# Side-chain requirements for a nanobody against a Stenotrophomonas head-tail joining protein

The site considered here, on a head-tail joining protein from Stenotrophomonas, poses a problem of mixed chemistry. Its strands and loops place nonpolar side chains close to arginines and lysines. A binder has to cover the greasy surface while leaving the charged groups either paired or in water.

The target sequence is: MSDADMAFADLHVDLFEVFGRDGTVRRGSADAVPVRVVIEQGVERYGTNGEVVATVTVLSFMSSQWVPSAGDVVAVGAWIKKVEVLDSDDGFVAKAVMYG

The starting binder, a 119-residue nanobody, is: EVQLVESGGGLVQPGGSLRLSCAASGRTFSLDSMGWFRQAPGQEREFVALIDLDEGLTDYSDSAKGRFTISRDNAKNTVYLQMNSLKPEDTGVYFCAATEPGQVDPQYWGQGTQVTVSS

This is the structural model for those sequences.
């Protein structure tokens, strides 16, 4: 692991500490596990002509803590939603589009 | 504006059961989830149970899991909390809460209903 990789990982931990919310995630019949997530709501998705084709909620996870998959159930405070799809994972942050 | 009215609290012996109800009125079509929180004297309000009003996904606190069941009747804009195997530690004021889409924290709270578990 390079010094740059370690510094980049440390920055992500700090951002989750500042902007994250504690919650839980469960998969199938397994017990829920604690996670810290960043919730971004109202994220616009664009078509090939630049038009807004969807507005979605994106949850960010630290990849070292959890990599989301379709069907995972996430609960944060009074908010509970299911993962629709894994959007991206750069090895530090995994992002999921949420249903609803 | 949404109003929440809890009912069903009371005095019960340890091991007993109670069923709480929370009726929502007003702009209820804008609600995303409803749930229950409780507060004992001198304690912070704590999460008990949550249900989303679309798919019916549920979440429970560790202390509630296996003993309490949250359910809904969307036609009546009402959620219920069936509480079984009650313990003195469950004593407190139970608040109904409701959350609009896109929000993580509840925006509407009921007045609360007292639950007392005592011999």

All structures and outcomes described here come from computational prediction, and none has been measured. Residues are numbered sequentially along each chain, without an antibody numbering scheme. Each candidate is built from the running best and compared with it.

In the starting model, the binder's CDR2 lies against the target's Val73, Ala75 and Ala78 to Lys82, while CDR3 meets Arg21, Gln41, Val76, Ala78 and Trp79. CDR1 reaches the target's Ala78 and Lys81.

## The Arg21 salt bridge and the CDR2 leucines

The swap p.Asp105Pro, in CDR3, is predicted to bind much worse than the starting design. The binder's Asp105 forms a salt bridge with the target's Arg21, whereas the proline candidate cannot be placed on the target reliably. Proline removes both the charge and the backbone NH and restricts the loop's shape, any of which could contribute.

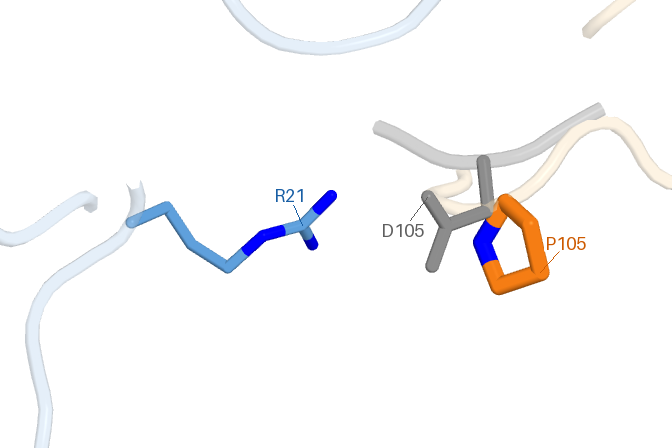
The p.Asp105Pro swap beside target Arg21, with the variant laid onto the earlier design's pose; close-ups show the old side chain in gray, the new one in orange and target residues in blue. The close-ups each come from a single predicted structure, whose polar contacts are dashed; a bond that most other predictions lack is treated as absent in the text.

In CDR2, p.Leu50Tyr is predicted to diminish binding. Leu50 rests against the target's Ala78, Trp79 and Ile80, and with tyrosine the model finds no convincing binding arrangement. A rigid ring with a polar tip may be too large for the space that leucine fills.

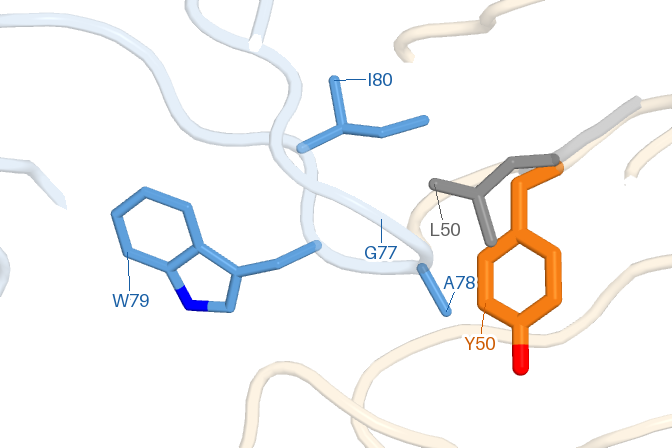
The p.Leu50Tyr swap with target Gly77, Ala78, Trp79 and Ile80.

With p.Leu57Tyr, also in CDR2, the nanobody is predicted to bind far worse. Leu57 covers the target's Val73, Ile80 and Lys81, but the tyrosine candidate has no dependable pose. Leucine probably suits these aliphatic surfaces, which include the hydrocarbon stem of the lysine, better than a broad aromatic ring does.

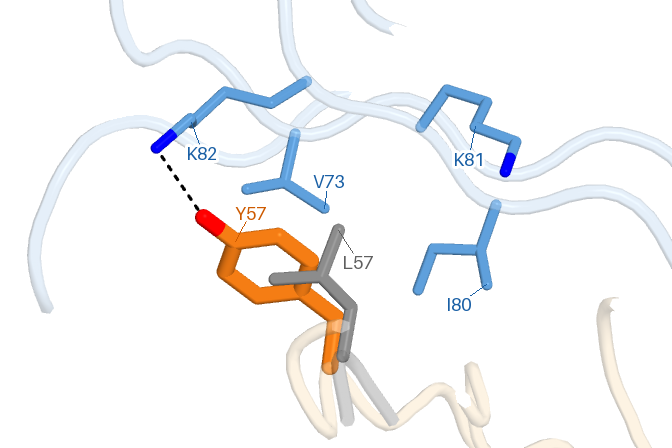
The p.Leu57Tyr swap with target Val73, Ile80, Lys81 and Lys82.

Back in CDR3, p.Asp105Glu is predicted to boost binding. Glutamate keeps the salt bridge to the target's Arg21, so the contacts alone do not explain the gain. Its extra methylene may let the carboxylate approach more comfortably in this version of the loop. The candidate becomes the running best, and Glu105 is carried forward.

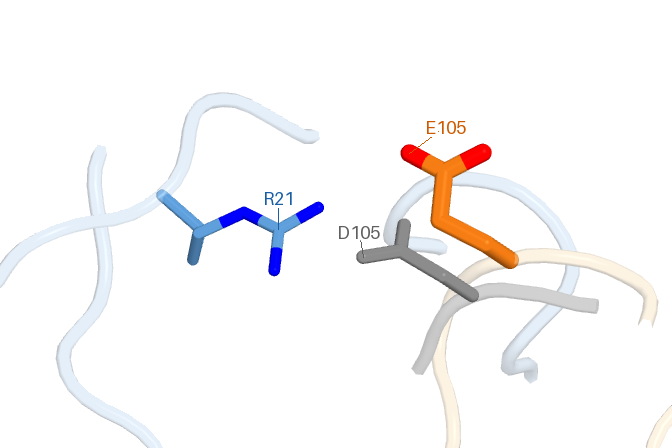
The p.Asp105Glu swap beside target Arg21.

## Around the target's Ala78

The CDR3 swap p.Val104Ile leaves predicted binding essentially unchanged. Both residues lie against the target's Arg21, Val76 and Trp79 and share a main-chain hydrogen bond with Ala78. Isoleucine preserves valine's branched, nonpolar character, and its extra carbon finds no new partner. Val104 is kept.

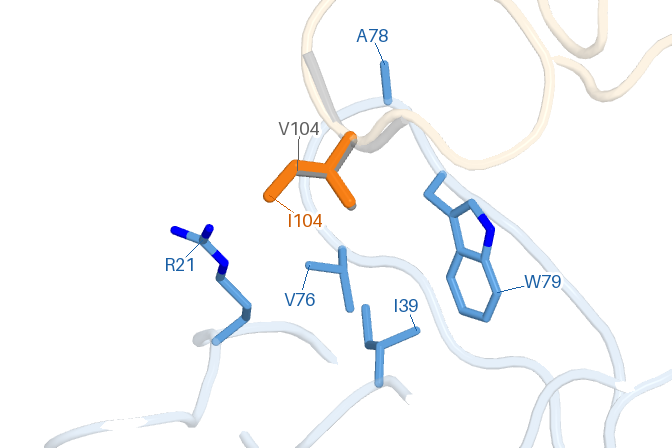
The p.Val104Ile swap with target Arg21, Ile39, Val76, Ala78 and Trp79.

A candidate carrying p.Thr99Asn, in the same loop, is predicted to bind worse. In the running best, Thr99 touches the target's Ala78, and asparagine does so too. The cause is therefore uncertain, although a polar amide is plausibly a poorer neighbor for alanine than threonine, which offers a methyl group.

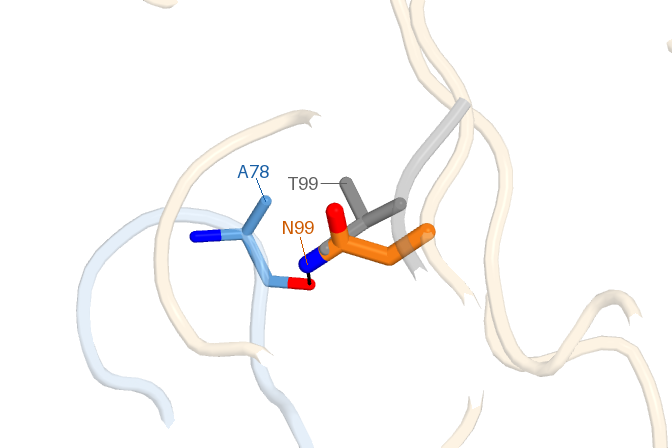
The p.Thr99Asn swap beside target Ala78.

The CDR2 swap p.Leu50Ile is predicted to diminish binding sharply. Leucine in the running best contacts the target's Ala78 and Ile80, and isoleucine retains these partners, but the binder's Thr99 loses its contact with Ala78. The two isomers are about equally hydrophobic, which points to shape: branching next to the backbone may fit poorly here.

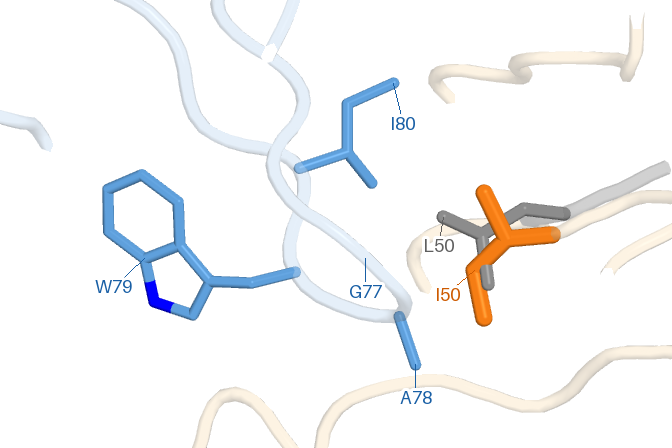
The p.Leu50Ile swap with target Gly77, Ala78, Trp79 and Ile80.

## The acidic residues and their neighbors

The combination p.Asp32Ser/p.Glu55Asp/p.Glu105Asp, spanning all three CDRs, is predicted to bind worse. Serine at 32 gives up the salt bridge to the target's Lys81, and the shorter acid at 55 no longer holds Lys82, while Asp105 still pairs with Arg21. Elsewhere in the binder, Asp54 takes up Lys81, Leu50 gains contact with the target's Trp79, and Thr99 leaves Ala78. Poorer pairing with the lysines is a possible cause, but no single swap can be blamed.

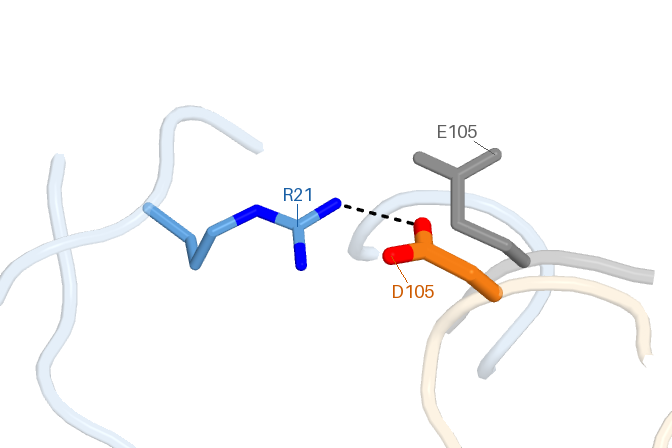
The p.Glu105Asp swap from this combination, beside target Arg21.

For p.Asp59Met, in CDR2, the prediction is about the same binding as the running best. Aspartate contacts only the target's Ala75, whereas the long, flexible methionine extends over Val25, Arg26, Val73, Val74 and Ala75. A nonpolar chain seems well matched to this largely aliphatic strand surface, yet wider coverage brings no clear benefit. Asp59 stays.

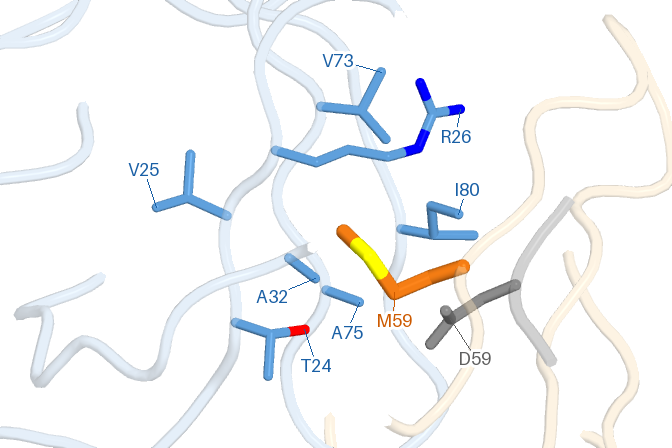
The p.Asp59Met swap with target Thr24, Val25, Arg26, Ala32, Val73, Ala75 and Ile80.

The CDR3 swap p.Gln103Ser is predicted to make little difference to binding. Glutamine only grazes the target's Ala78 and Trp79, and serine is similarly marginal beside Gln41 and Trp79, suggesting that this side chain contributes little. The binder's Thr99 also loses contact with Ala78, so that loss need not carry a penalty. The swap is not retained.

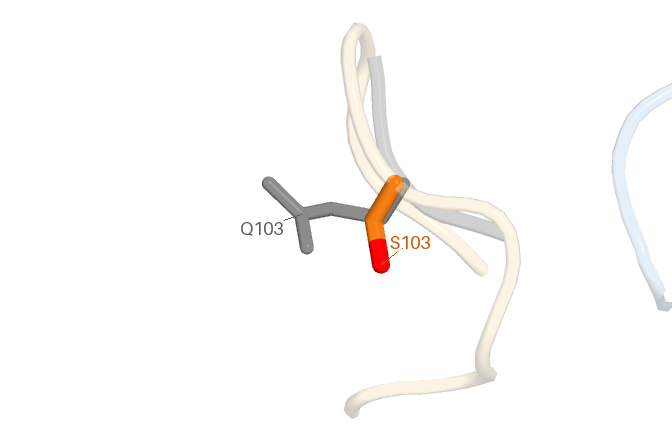
The p.Gln103Ser swap, with no target residue close enough to be drawn.

## The strand surface and the loops that cover it

Together, p.Asp52Ser/p.Asp59Met/p.Val104Ile are predicted to boost binding. In CDR2, Asp52 brushes the target's Ile80 and Lys81, and serine brushes only Ile80. Met59 expands the old contact with Ala75 to cover target Thr24 to Arg26 and Val73 to Ala75. In CDR3, Ile104 exchanges Arg21 for Ile39 while keeping Val76, Trp79 and the backbone bond to Ala78. The binder's framework Lys65 gains a salt bridge to the target's Asp31, and its Glu55 loses the one to Lys82.

Met59 and Ile104 are each neutral alone, and Ser52 is never tested separately, so the gain belongs to the set. Removing charges beside nonpolar surface may allow the loops to settle more closely. This candidate becomes the running best, with all three swaps carried forward.

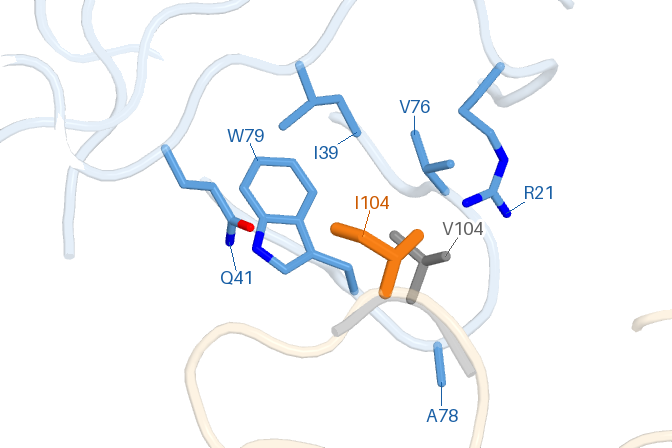
The p.Val104Ile swap from this combination, with target Arg21, Ile39, Gln41, Val76, Ala78 and Trp79.

On this background, p.Leu50Ile is predicted to bind worse. Isoleucine matches leucine's contacts with the target's Ala78 and Ile80, and this time the binder's Thr99 stays in contact with Ala78. The penalty is milder than before, and its recurrence suggests a preference for leucine's shape that the contacts do not reveal.

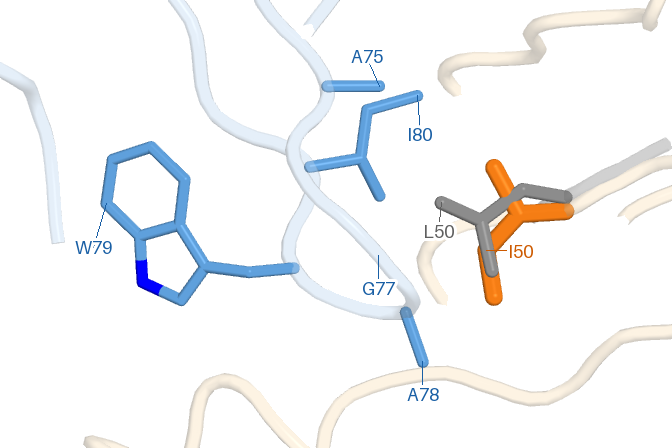
The p.Leu50Ile swap with target Ala75, Gly77, Ala78, Trp79 and Ile80.

Introducing p.Leu57Pro is predicted to diminish binding greatly. Leu57 now spans the target's Val73, Ile80, Lys81 and Lys82, and the proline candidate yields no trustworthy complex. Proline lacks leucine's reach and may distort the backbone next to the binder's Thr58, which makes a backbone hydrogen bond to the target's Arg26. With the tyrosine result, this implies a need for a well-fitted aliphatic chain.

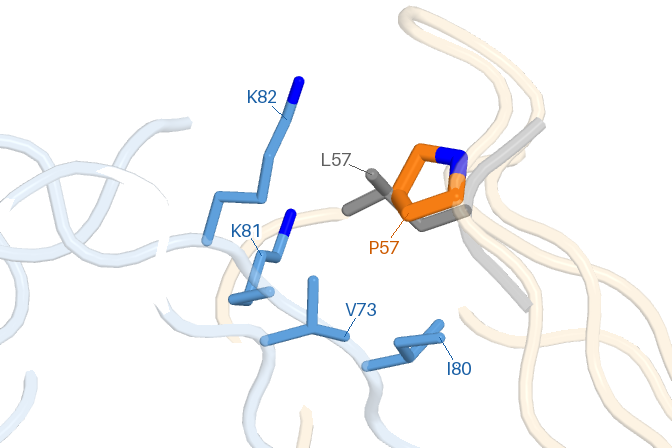
The p.Leu57Pro swap with target Val73, Ile80, Lys81 and Lys82.

The candidate p.Asp32Tyr/p.Leu57Ser/p.Pro106Met is predicted to bind much worse. In the running best, Asp32 pairs with the target's Lys81, Leu57 covers Val73 and Ile80 to Lys82, and Pro106 sits against Ala78. The swaps remove a charge, a hydrophobic side chain and a backbone constraint, respectively, and the resulting pose is too uncertain to interpret. A small polar residue at 57 is a reasonable suspect, but the effects cannot be separated.

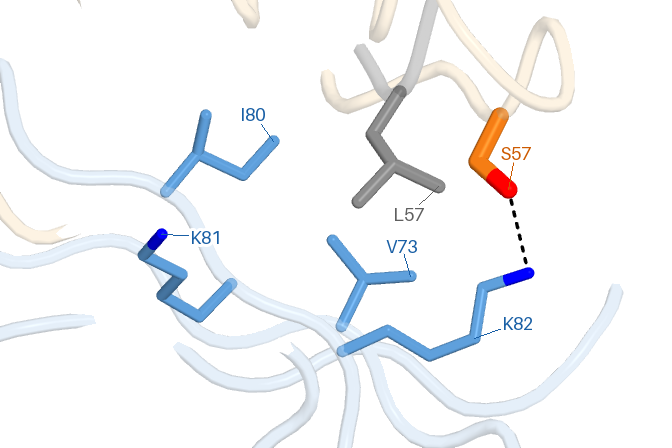
The p.Leu57Ser swap from this combination, with target Val73, Ile80, Lys81 and Lys82.

## The loop positions facing Arg21 and Trp79

With p.Glu105Asp, which restores the original CDR3 residue, the nanobody is predicted to bind better. The salt bridge to the target's Arg21 persists, and the binder's neighboring Ile104 gains a main-chain hydrogen bond with Trp79. The shorter acid may draw the loop into closer register with that strand. Since glutamate is favored in the starting design, the preferred length appears to depend on the surrounding residues. Asp105 is carried into the new running best.

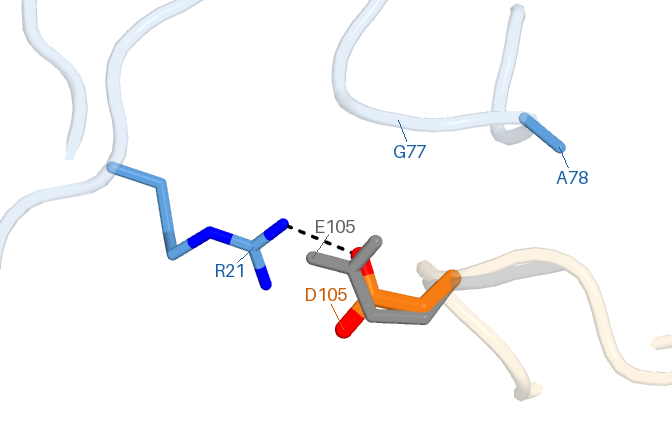
The p.Glu105Asp swap with target Arg21, Gly77 and Ala78.

In CDR2 of that design, p.Leu50Tyr is predicted to diminish binding severely. Leucine lies against the target's Ala78 and Ile80, while tyrosine again leaves the nanobody without a credible placement. As before, the likely explanation is a space shaped for leucine that accommodates a ring poorly.

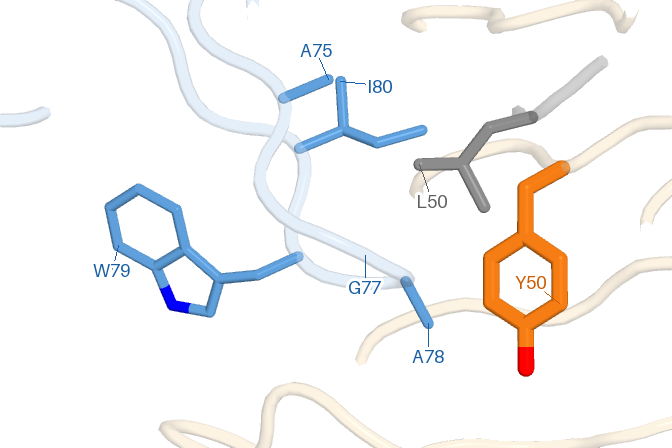
The p.Leu50Tyr swap with target Ala75, Gly77, Ala78, Trp79 and Ile80.

## The interface as a whole

The overall best design differs from the start by p.Asp52Ser/p.Asp59Met/p.Val104Ile, with position 105 back at aspartate. It is predicted to bind far better than the starting nanobody, and its interface is modelled with confidence.

Its sequence is: EVQLVESGGGLVQPGGSLRLSCAASGRTFSLDSMGWFRQAPGQEREFVALISLDEGLTMYSDSAKGRFTISRDNAKNTVYLQMNSLKPEDTGVYFCAATEPGQIDPQYWGQGTQVTVSS

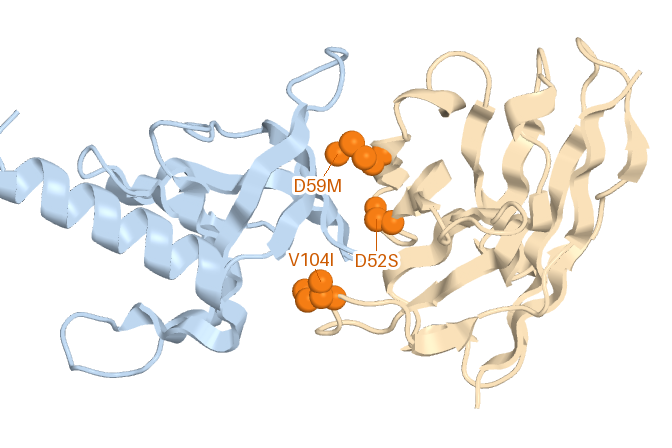
The whole final complex, with the target in pale blue, the binder in pale orange and the side chains that differ from the start as orange spheres.

The predictions favor leucine at binder positions 50 and 57, covering the target's Ala78 and Ile80 and the adjoining surface of Val73, Lys81 and Lys82. They favor an acid at binder position 105 to meet the target's Arg21, with its length chosen for the particular design. Threonine is preferred to asparagine at binder position 99, beside the target's Ala78. Methionine at 59 and isoleucine at 104 extend the binder's nonpolar coverage, but show a predicted benefit only in the combination with Ser52.

The best model also pairs the binder's Asp32 with the target's Lys81, and its Lys65 with Asp31. Binder residues Ser33, Thr58, Gly102 and Ile104 make hydrogen bonds involving backbone atoms, and Pro106 rests on the target's Ala78, although none of these contacts is tested in isolation. Binder position 103 appears tolerant, and the salt bridge from Glu55 appears dispensable. The swaps that the predictions argue against most firmly are tyrosine or isoleucine at 50, tyrosine or proline at 57, and proline at 105.